The target is an OB-fold protein from an unclassified Dyella.

Target sequence: MRALRSLVLALAMLSTTTVALAQETAPAVSLAQLGELYVKSGHIIPDGYLDQRVTVSAVVAEAAQRVGNEMLVTLTDATDKVKGHATIDRMSAAKAKSLHQGQVFSAVCTVEFSSNGPIALGDCDL

Starting minibinder sequence: SRELRERREALKRALEALRPPLYRLVYELQANPGDAEKQELFDELVRIQRELKRASREVKEEEAREAARRAARGGGRASA

This is the structural model for those sequences.
């Protein structure tokens, strides 16, 4: 009994270590934080975020819509002040169809260039 | 593989070449937001950048699959 329980705990710890290493590649940022950086930097995304993969947190403002060959989700921050547009990776399109207004959005996205509009996020992987 | 590594490096160079004109267009559009021609060019360059980033990610994923296959063959001799 104890030997089996100890073995399971050891395997879980090894698995956790491996997963933790994989998780270090996409730092977390909220849509609100990206909006603040955008404004503070003169309405441009700073180099530290631009073109980087980040884990973005936001709120779904509009359900996923097909725009051409892409799936688009409109986002807002928790206070409904910062707007975002997320283009969804093809492999996540099915998951994106289940998103509805008011739902928490969490995805790994590329922070793209934004021009006089919502924060642009590309290739979001849900 | 050598081919995948060379493709990844070529994509990296193309992505780096897109950054200066994208920065320039952002600043120009801030100064003149109603410039439809520059807005269209900016949108097109962002679209191209997204395609290149997708291609780069696909090459990196294929490199990872190759490395995993190589490790499995090497691991076979160790684990027997």
């Amino acid at each position: 009994m104890r030997a089996l329980r100890s073995l399971v705990l050891a395997l879980a710890m090894l698995s956790t270590t491996t997963v933790a290493l994989a998780q270090e590649t996409a730092p977390a940022v909220s849509l609100a934080q990206l909006g603040e950086l955008y404004v503070k930097s003169g309405h441009i995304i700073p180099d530290g975020y631009l073109d980087q993969r980040v884990t973005v947190s936001a709120v779904v403002a509009e359900a996923a819509q097909r725009v051409g060959n892409e799936m688009l989700v409109t986002l807002t921050d928790a206070t409904d002040k910062v707007k975002g547009h997320a283009t969804i990776d093809r492999m996540s399109a099915a998951k994106a169809k289940s998103l509805h207004q008011g739902q928490v959005f969490s995805a790994v996205c590329t922070v793209e260039f934004s021009s006089n509009g919502p924060i642009a996020l590309g290739d979001c992987d849900l | 593989s050598r081919e995948l590594r060379e493709r990844r490096e070529a994509l990296k160079r193309a992505l780096e070449a897109l950054r200066p004109p994208l920065y320039r267009l952002v600043y120009e559009l801030q100064a003149n937001p109603g410039d439809a021609e520059k807005q269209e060019l900016f949108d097109e360059l962002v679209r191209i950048q997204r395609e290149l980033k997708r291609a780069s990610r696909e090459v990196k994923e294929e490199e990872a699959r190759e490395a995993a296959r190589r490790a499995a063959r090497g691991g076979g001799r160790a684990s027997a």

Every structure and outcome here is a computed prediction, and none has been confirmed by experiment.

## Step 1: K53L

Problem: Does K53L, in the binder's second helix, help or hurt?

Solution: It helps predicted binding and joins the working design. Lys53 formed a salt bridge with target Asp51 and packed against it and Thr110. Leucine keeps only the Asp51 packing, but the pose shifts: binder Arg19 gains a hydrogen bond to the target's Leu50 backbone, while binder Arg54 and Arg57 settle against target Asp123 and Arg53, respectively. These gains may outweigh the lost charge pair.

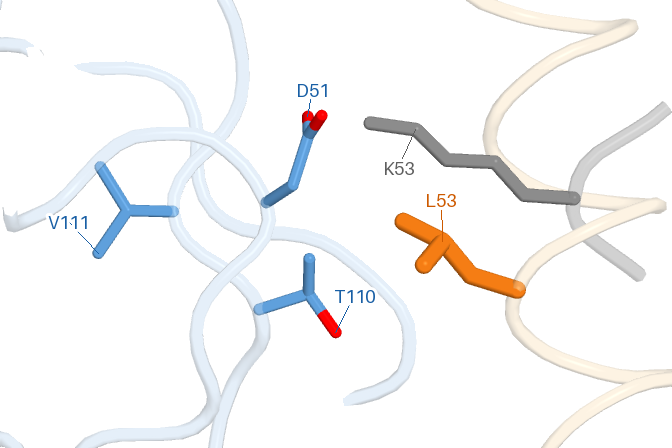
K53L beside target Asp51, Thr110 and Val111, with the old side chain gray, the new one orange and target residues blue. Only one of the repeated predictions is pictured each time, with dashes for its possible hydrogen bonds; the description keeps to bonds found in a majority of the models.

## Step 2: Q30M

Problem: What's the verdict on Q30M, in the first helix?

Solution: Unfavourable, with much weaker predicted binding. Binder Gln30 hydrogen-bonds to the backbone of target Gly42 and His43. Methionine has similar reach but no amide to engage that loop, which may be why the variant cannot be placed with confidence.

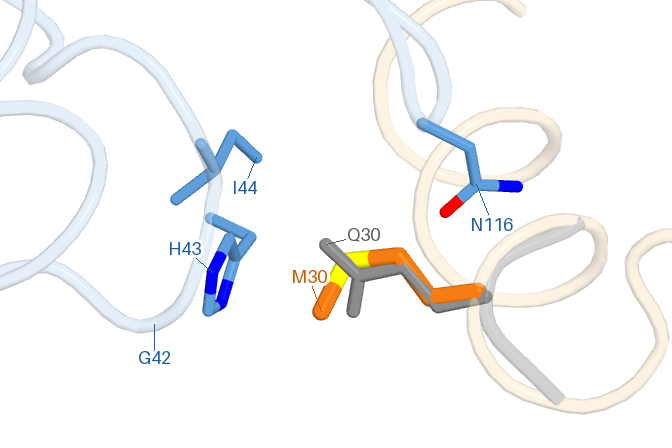
Q30M laid onto the earlier pose, near target Gly42, His43, Ile44 and Asn116.

## Step 3: R19A

Problem: Could R19A, in the first helix, cost the binder some of its grip?

Solution: Yes, the modelled grip loosens sharply. Binder Arg19 forms salt bridges with target Asp47 and Asp51 and bonds to the Leu50 backbone. Alanine offers this acidic patch neither charge nor reach, and no reliable pose emerges.

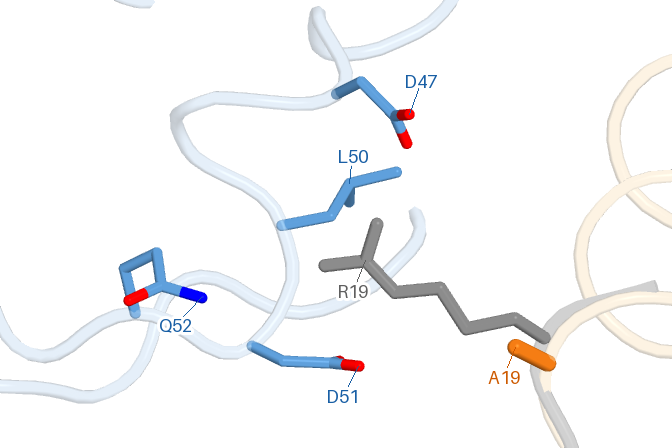
R19A overlaid on the earlier pose, near target Asp47, Leu50 and Asp51.

## Step 4: Q49V

Problem: Does Q49V, in the second helix, reduce the binder's affinity?

Solution: Yes, predicted affinity drops steeply. Binder Gln49 hydrogen-bonds to target Asp51 and rests against Phe113. Short, nonpolar valine cannot make that bond and probably cannot span the gap, and the binder's placement becomes uncertain.

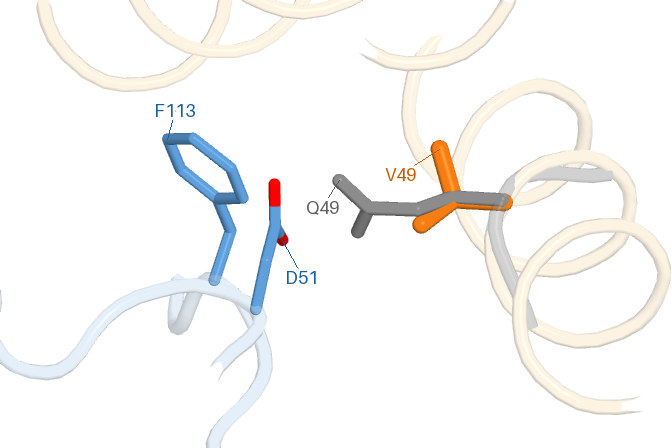
Q49V superimposed on the earlier pose, with target Asp51 and Phe113.

## Step 5: L53N

Problem: Does L53N help or hurt the binder?

Solution: It hurts predicted binding, so Leu53 stays. Where leucine only packs against target Asp51, asparagine also hydrogen-bonds to it and touches Thr110. The pose shifts, giving binder Tyr23 a bond to the target's Ile45 backbone but costing binder Arg50 its packing with target Thr87. Since leucine beats both lysine and asparagine, a polar link from this position may not repay the cost of shedding water.

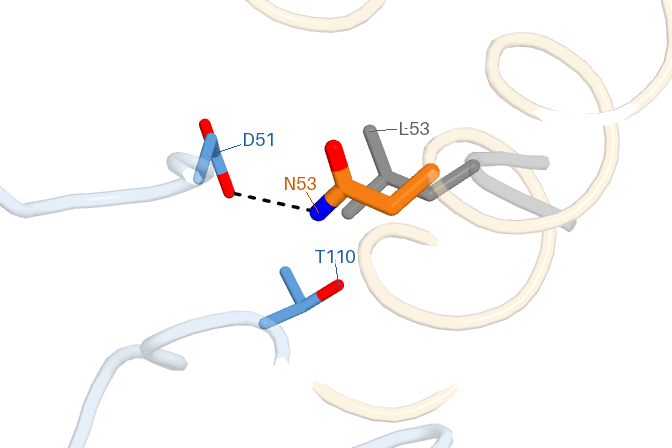
L53N beside target Asp51 and Thr110.

## Step 6: L29V

Problem: What's the verdict on L29V, in the first helix?

Solution: Unfavourable: computed binding is far weaker, with no dependable pose. Binder Leu29 hydrogen-bonds to target Asn116 through a backbone interaction that valine could in principle keep, so this contact does not explain the loss.

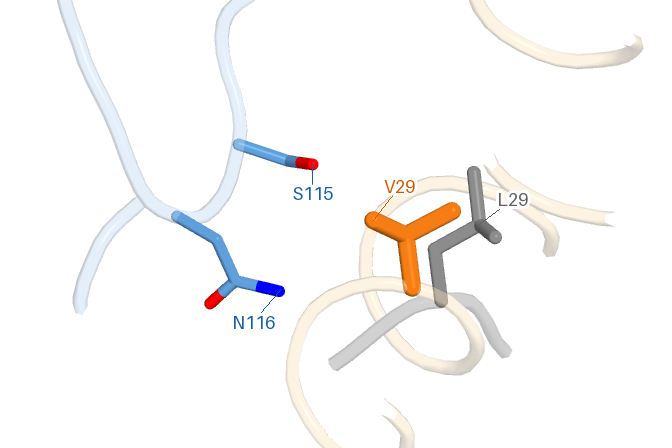
L29V near target Ser115 and Asn116.

## Step 7: Q49F

Problem: Could Q49F loosen the binder's grip on the target?

Solution: Yes, the predicted grip loosens. Phenylalanine packs against target Asp51 and Phe113 but gives up glutamine's hydrogen bond to Asp51. In the shifted pose, binder Gln30 gains packing with target His43, while binder Arg19 loses its bond to the target's Leu50 backbone. The setback is milder than with valine, suggesting that reach partly makes up for a missing amide.

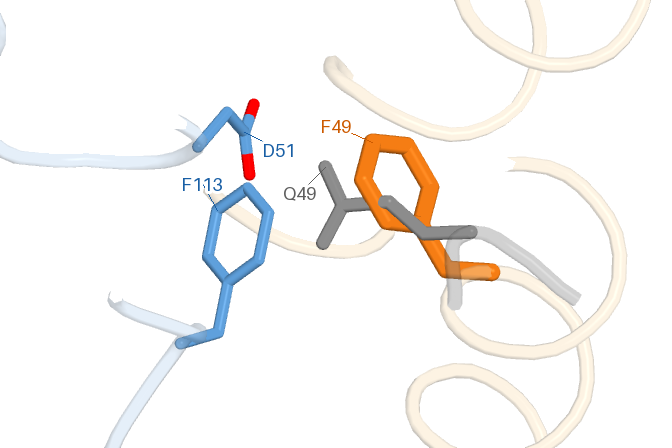
Q49F beside target Asp51 and Phe113.

## Step 8: Y23R

Problem: Does Y23R, in the first helix, reduce affinity?

Solution: Yes, affinity is predicted to fall a long way. Binder Tyr23 nestles against target Ile44, Asp47, Leu50 and Phe113 and hydrogen-bonds to Asp47. With arginine, no convincing complex forms. A flexible, charged chain is probably a poor substitute for a ring on this largely hydrophobic surface.

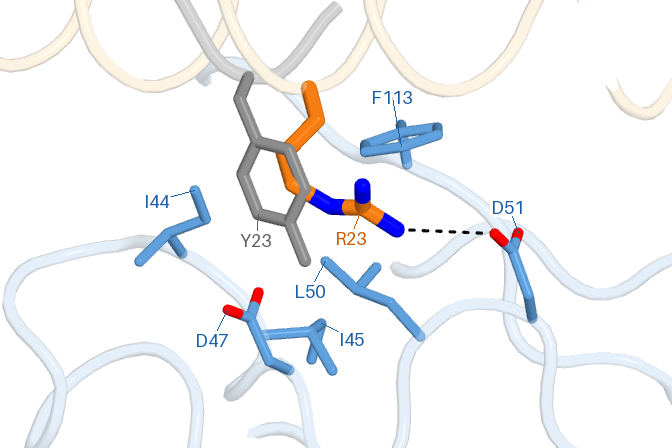
Y23R among target residues including Ile44, Asp47, Leu50 and Phe113.

## Step 9: F42Y

Problem: Does F42Y, in the second helix, help or hurt?

Solution: It hurts badly in the prediction, leaving the pose unresolved. Binder Phe42 lies against the target loop of Phe113, Ser114 and Ser115. Tyrosine adds just a hydroxyl, so the site may have little tolerance for a polar group.

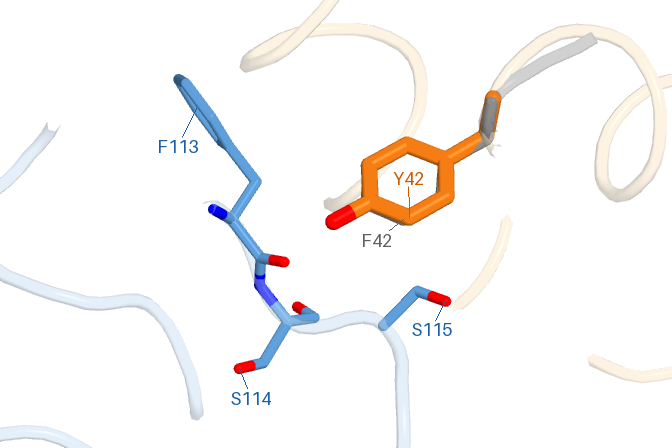
F42Y laid onto the earlier pose, beside target Phe113, Ser114 and Ser115.

## Step 10: V26L

Problem: What's the verdict on V26L, in the first helix?

Solution: Unfavourable, with far weaker binding expected. Binder Val26 packs against target Ile44, whereas the leucine variant finds no trustworthy placement. Both side chains are hydrophobic, so the likely trouble is size or shape in a snug space.

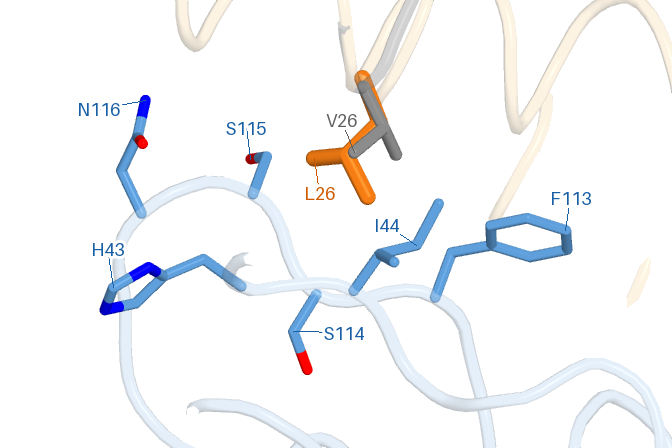
V26L overlaid on the earlier pose, near target His43, Ile44 and Phe113 through Asn116.

## Step 11: P21V

Problem: Could P21V, in the first helix, cost the binder some grip?

Solution: No, the modelled grip tightens, and P21V joins K53L in the working design. Neither proline nor valine makes a lasting contact with the target here. As the pose shifts, binder Arg57 gains a hydrogen bond to target Thr110, and binder Arg54 and Arg57 stop packing against target Asp123. Proline disrupts helical hydrogen bonding, so the benefit may come indirectly from a more regular helix.

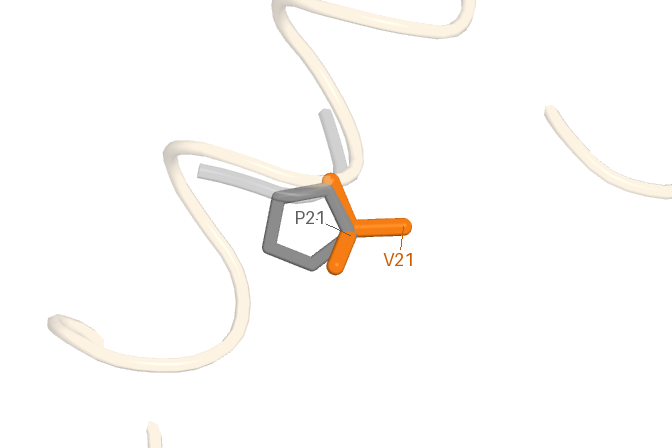
P21V, with no target residue close enough to draw.

## Step 12: Y23R with Val21

Problem: With Val21 now in the binder, does Y23R reduce affinity?

Solution: Yes, predicted affinity decreases, though less drastically than before. Arginine keeps tyrosine's packing with target Ile44 and Phe113 and forms a salt bridge with Asp47, but loses the packing against Asp47 and Leu50. The new charge pair apparently cannot replace the ring's broad fit.

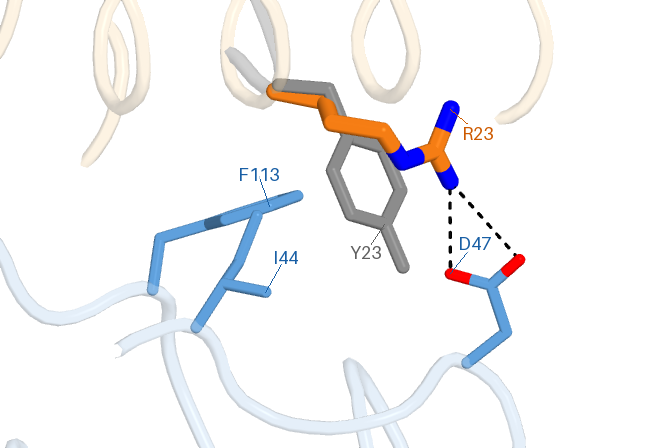
Y23R with the old binder laid onto the new pose, near target Ile44, Asp47 and Phe113.

## Step 13: R19V

Problem: Does R19V help or hurt?

Solution: It hurts predicted binding severely. In the working design, Arg19 pairs with target Asp47 and Asp51, bonds to the Asp47 backbone and touches Phe113. Valine, like alanine, leaves the docking in doubt, which points to a need for a long, positive side chain.

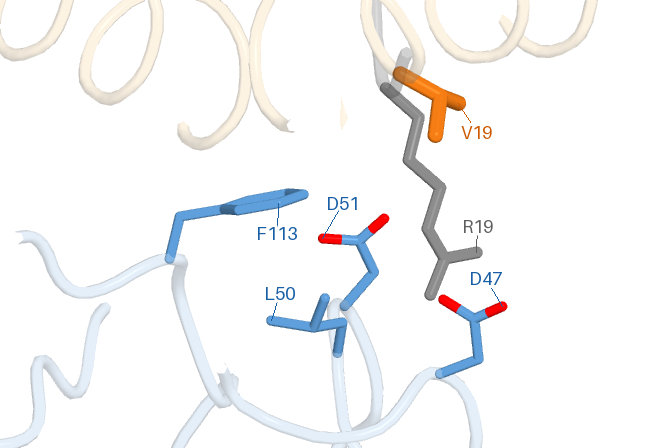
R19V superimposed on the earlier pose, near target Asp47, Leu50, Asp51 and Phe113.

## Step 14: F42H

Problem: What's the verdict on F42H?

Solution: Unfavourable: modelled binding is much weaker. Binder Phe42 still covers target Phe113 through Ser115, and histidine's smaller, more polar ring yields no credible pose. Together with the tyrosine result, this suggests the loop prefers a fully nonpolar ring.

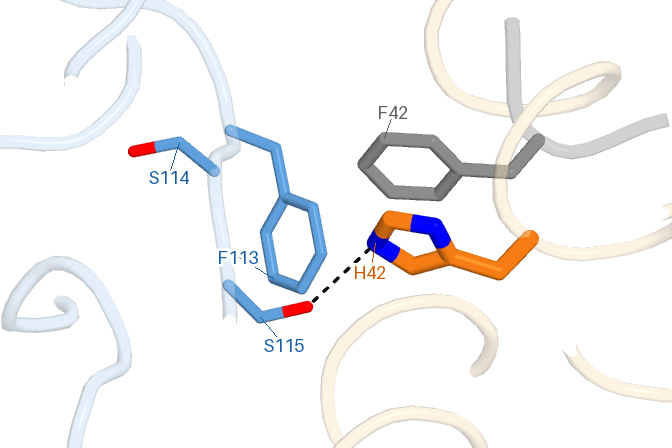
F42H beside target Phe113, Ser114 and Ser115.

## Step 15: V26A

Problem: Could V26A weaken the binder's grip?

Solution: Yes, the computed grip loosens greatly. Binder Val26 now touches target Ile44 and Phe113, but alanine reaches only Ile44. Binder Arg19 also loses its packing with target Phe113 and its bond to the Asp47 backbone, and binder Val46 parts from target Glu112. With leucine seemingly too large and alanine too small, valine looks closely matched to the space.

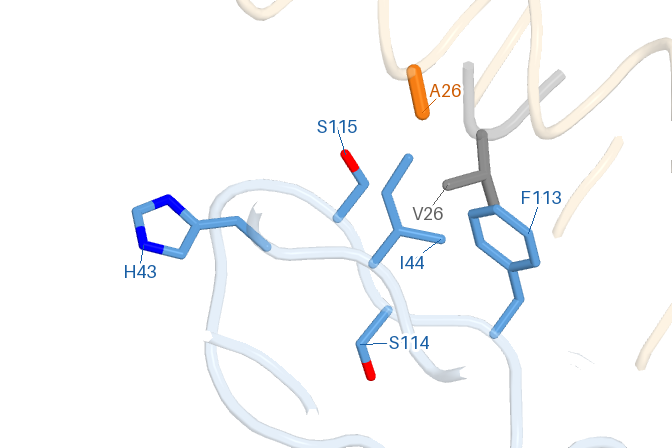
V26A near target His43, Ile44 and Phe113 through Ser115.

## Step 16: R50Y

Problem: Does R50Y, in the second helix, reduce affinity?

Solution: Yes, expected affinity falls sharply, and no clear binding mode remains. Binder Arg50 forms salt bridges with target Glu70 and Glu112 while lying against Thr87 and Asp123. Tyrosine supplies bulk but lacks the positive charge this acidic patch appears to need.

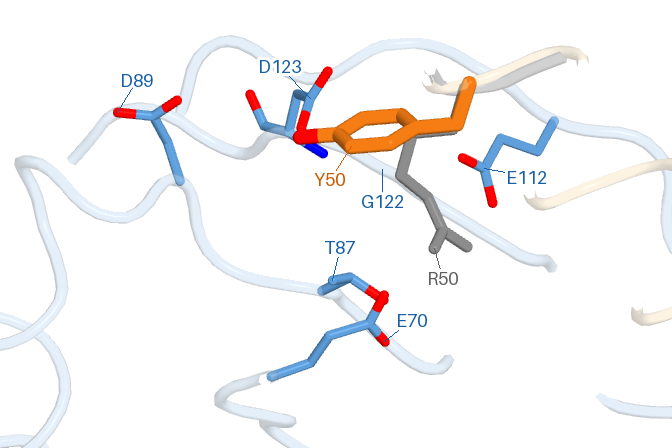
R50Y laid onto the earlier pose, among target residues including Glu70, Thr87, Glu112 and Asp123.

## Step 17: L15I

Problem: Does L15I, in the first helix, help or hurt?

Solution: It helps predicted binding greatly and enters the working design. Binder Leu15 had no consistent target contact, and isoleucine only grazes target Asp51. Elsewhere, binder Gln49 gains packing with that aspartate, while binder Arg19 loses its packing with target Phe113. These small changes do not readily explain so large a gain.

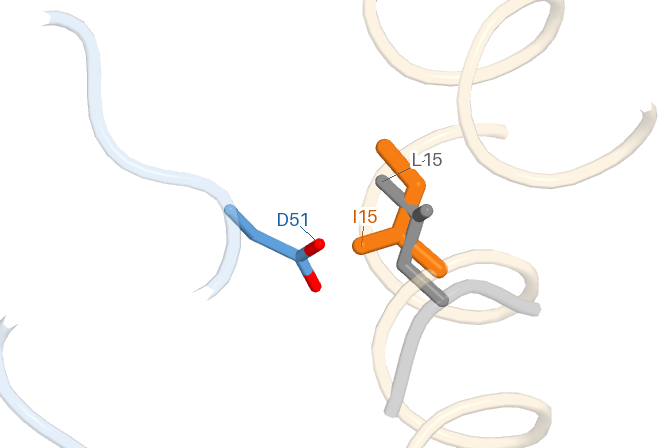
L15I near target Asp51.

## Step 18: R50E

Problem: What's the verdict on R50E?

Solution: Unfavourable, with far weaker predicted binding. Arginine's salt bridges to target Glu70 and Glu112 vanish, and the binder adopts a different pose in which glutamate merely brushes target Asn69. Charge repulsion is a likely contributor, and the tyrosine result suggests that losing the positive charge is already costly.

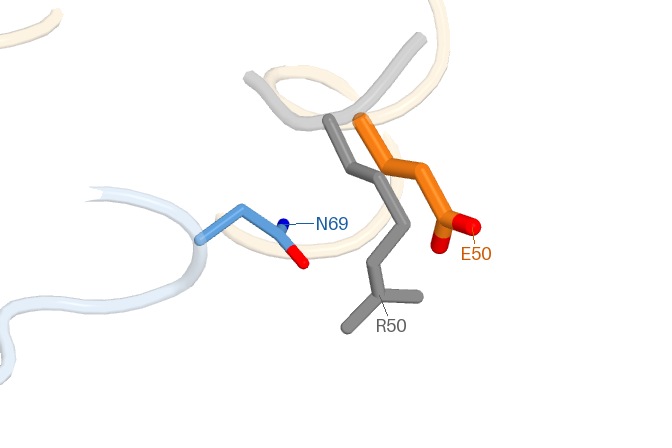
R50E with the old binder laid onto the new pose, near target Asn69.

## Step 19: L29W

Problem: Could L29W cost the binder some of its grip?

Solution: Yes, the predicted grip becomes much looser. Binder Leu29 now rests against target Ser115, and the tryptophan variant cannot be positioned reliably. Since smaller valine also fared poorly, leucine's size and shape may be what suits this loop.

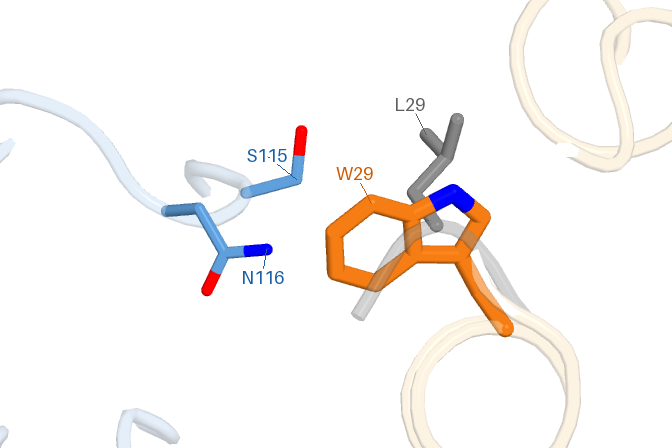
L29W near target Ser115 and Asn116.

## What the target wants

The best design carries L15I+P21V+K53L and is predicted to bind far better than the starting one, with a confidently modelled interface.

Final sequence: SRELRERREALKRAIEALRPVLYRLVYELQANPGDAEKQELFDELVRIQRELLRASREVKEEEAREAARRAARGGGRASA

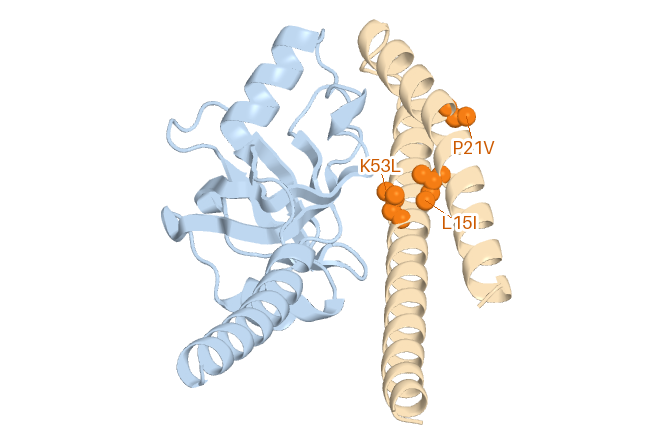
The final complex, with the target pale blue, the binder pale orange and the side chains changed by L15I+P21V+K53L as orange spheres.

The predictions favor a closely fitted hydrophobic centre around target Ile44 and the Phe113 to Ser115 loop. The binder supplies it with Leu22, the broad ring of Tyr23, compact Val26, medium-sized Leu29 and the nonpolar ring of Phe42.

Around that centre, they favor long, positive side chains facing the acidic patches: binder Arg19 for target Asp47 and Asp51, and binder Arg50 for target Glu70 and Glu112. Binder Arg54 and Arg57 also pair with target Asp123, though neither was varied. Glutamine suits binder positions 30 and 49, where it hydrogen-bonds to the target's Gly42 and His43 backbone and to Asp51, respectively.

Elsewhere on the binder, the predictions prefer isoleucine at 15, valine over proline at 21, and leucine over lysine or asparagine at 53. They argue against removing the charge at 19 or 50, dropping the amide at 30 or 49, resizing 26 or 29, trading the ring at 23 for arginine, or making the ring at 42 more polar.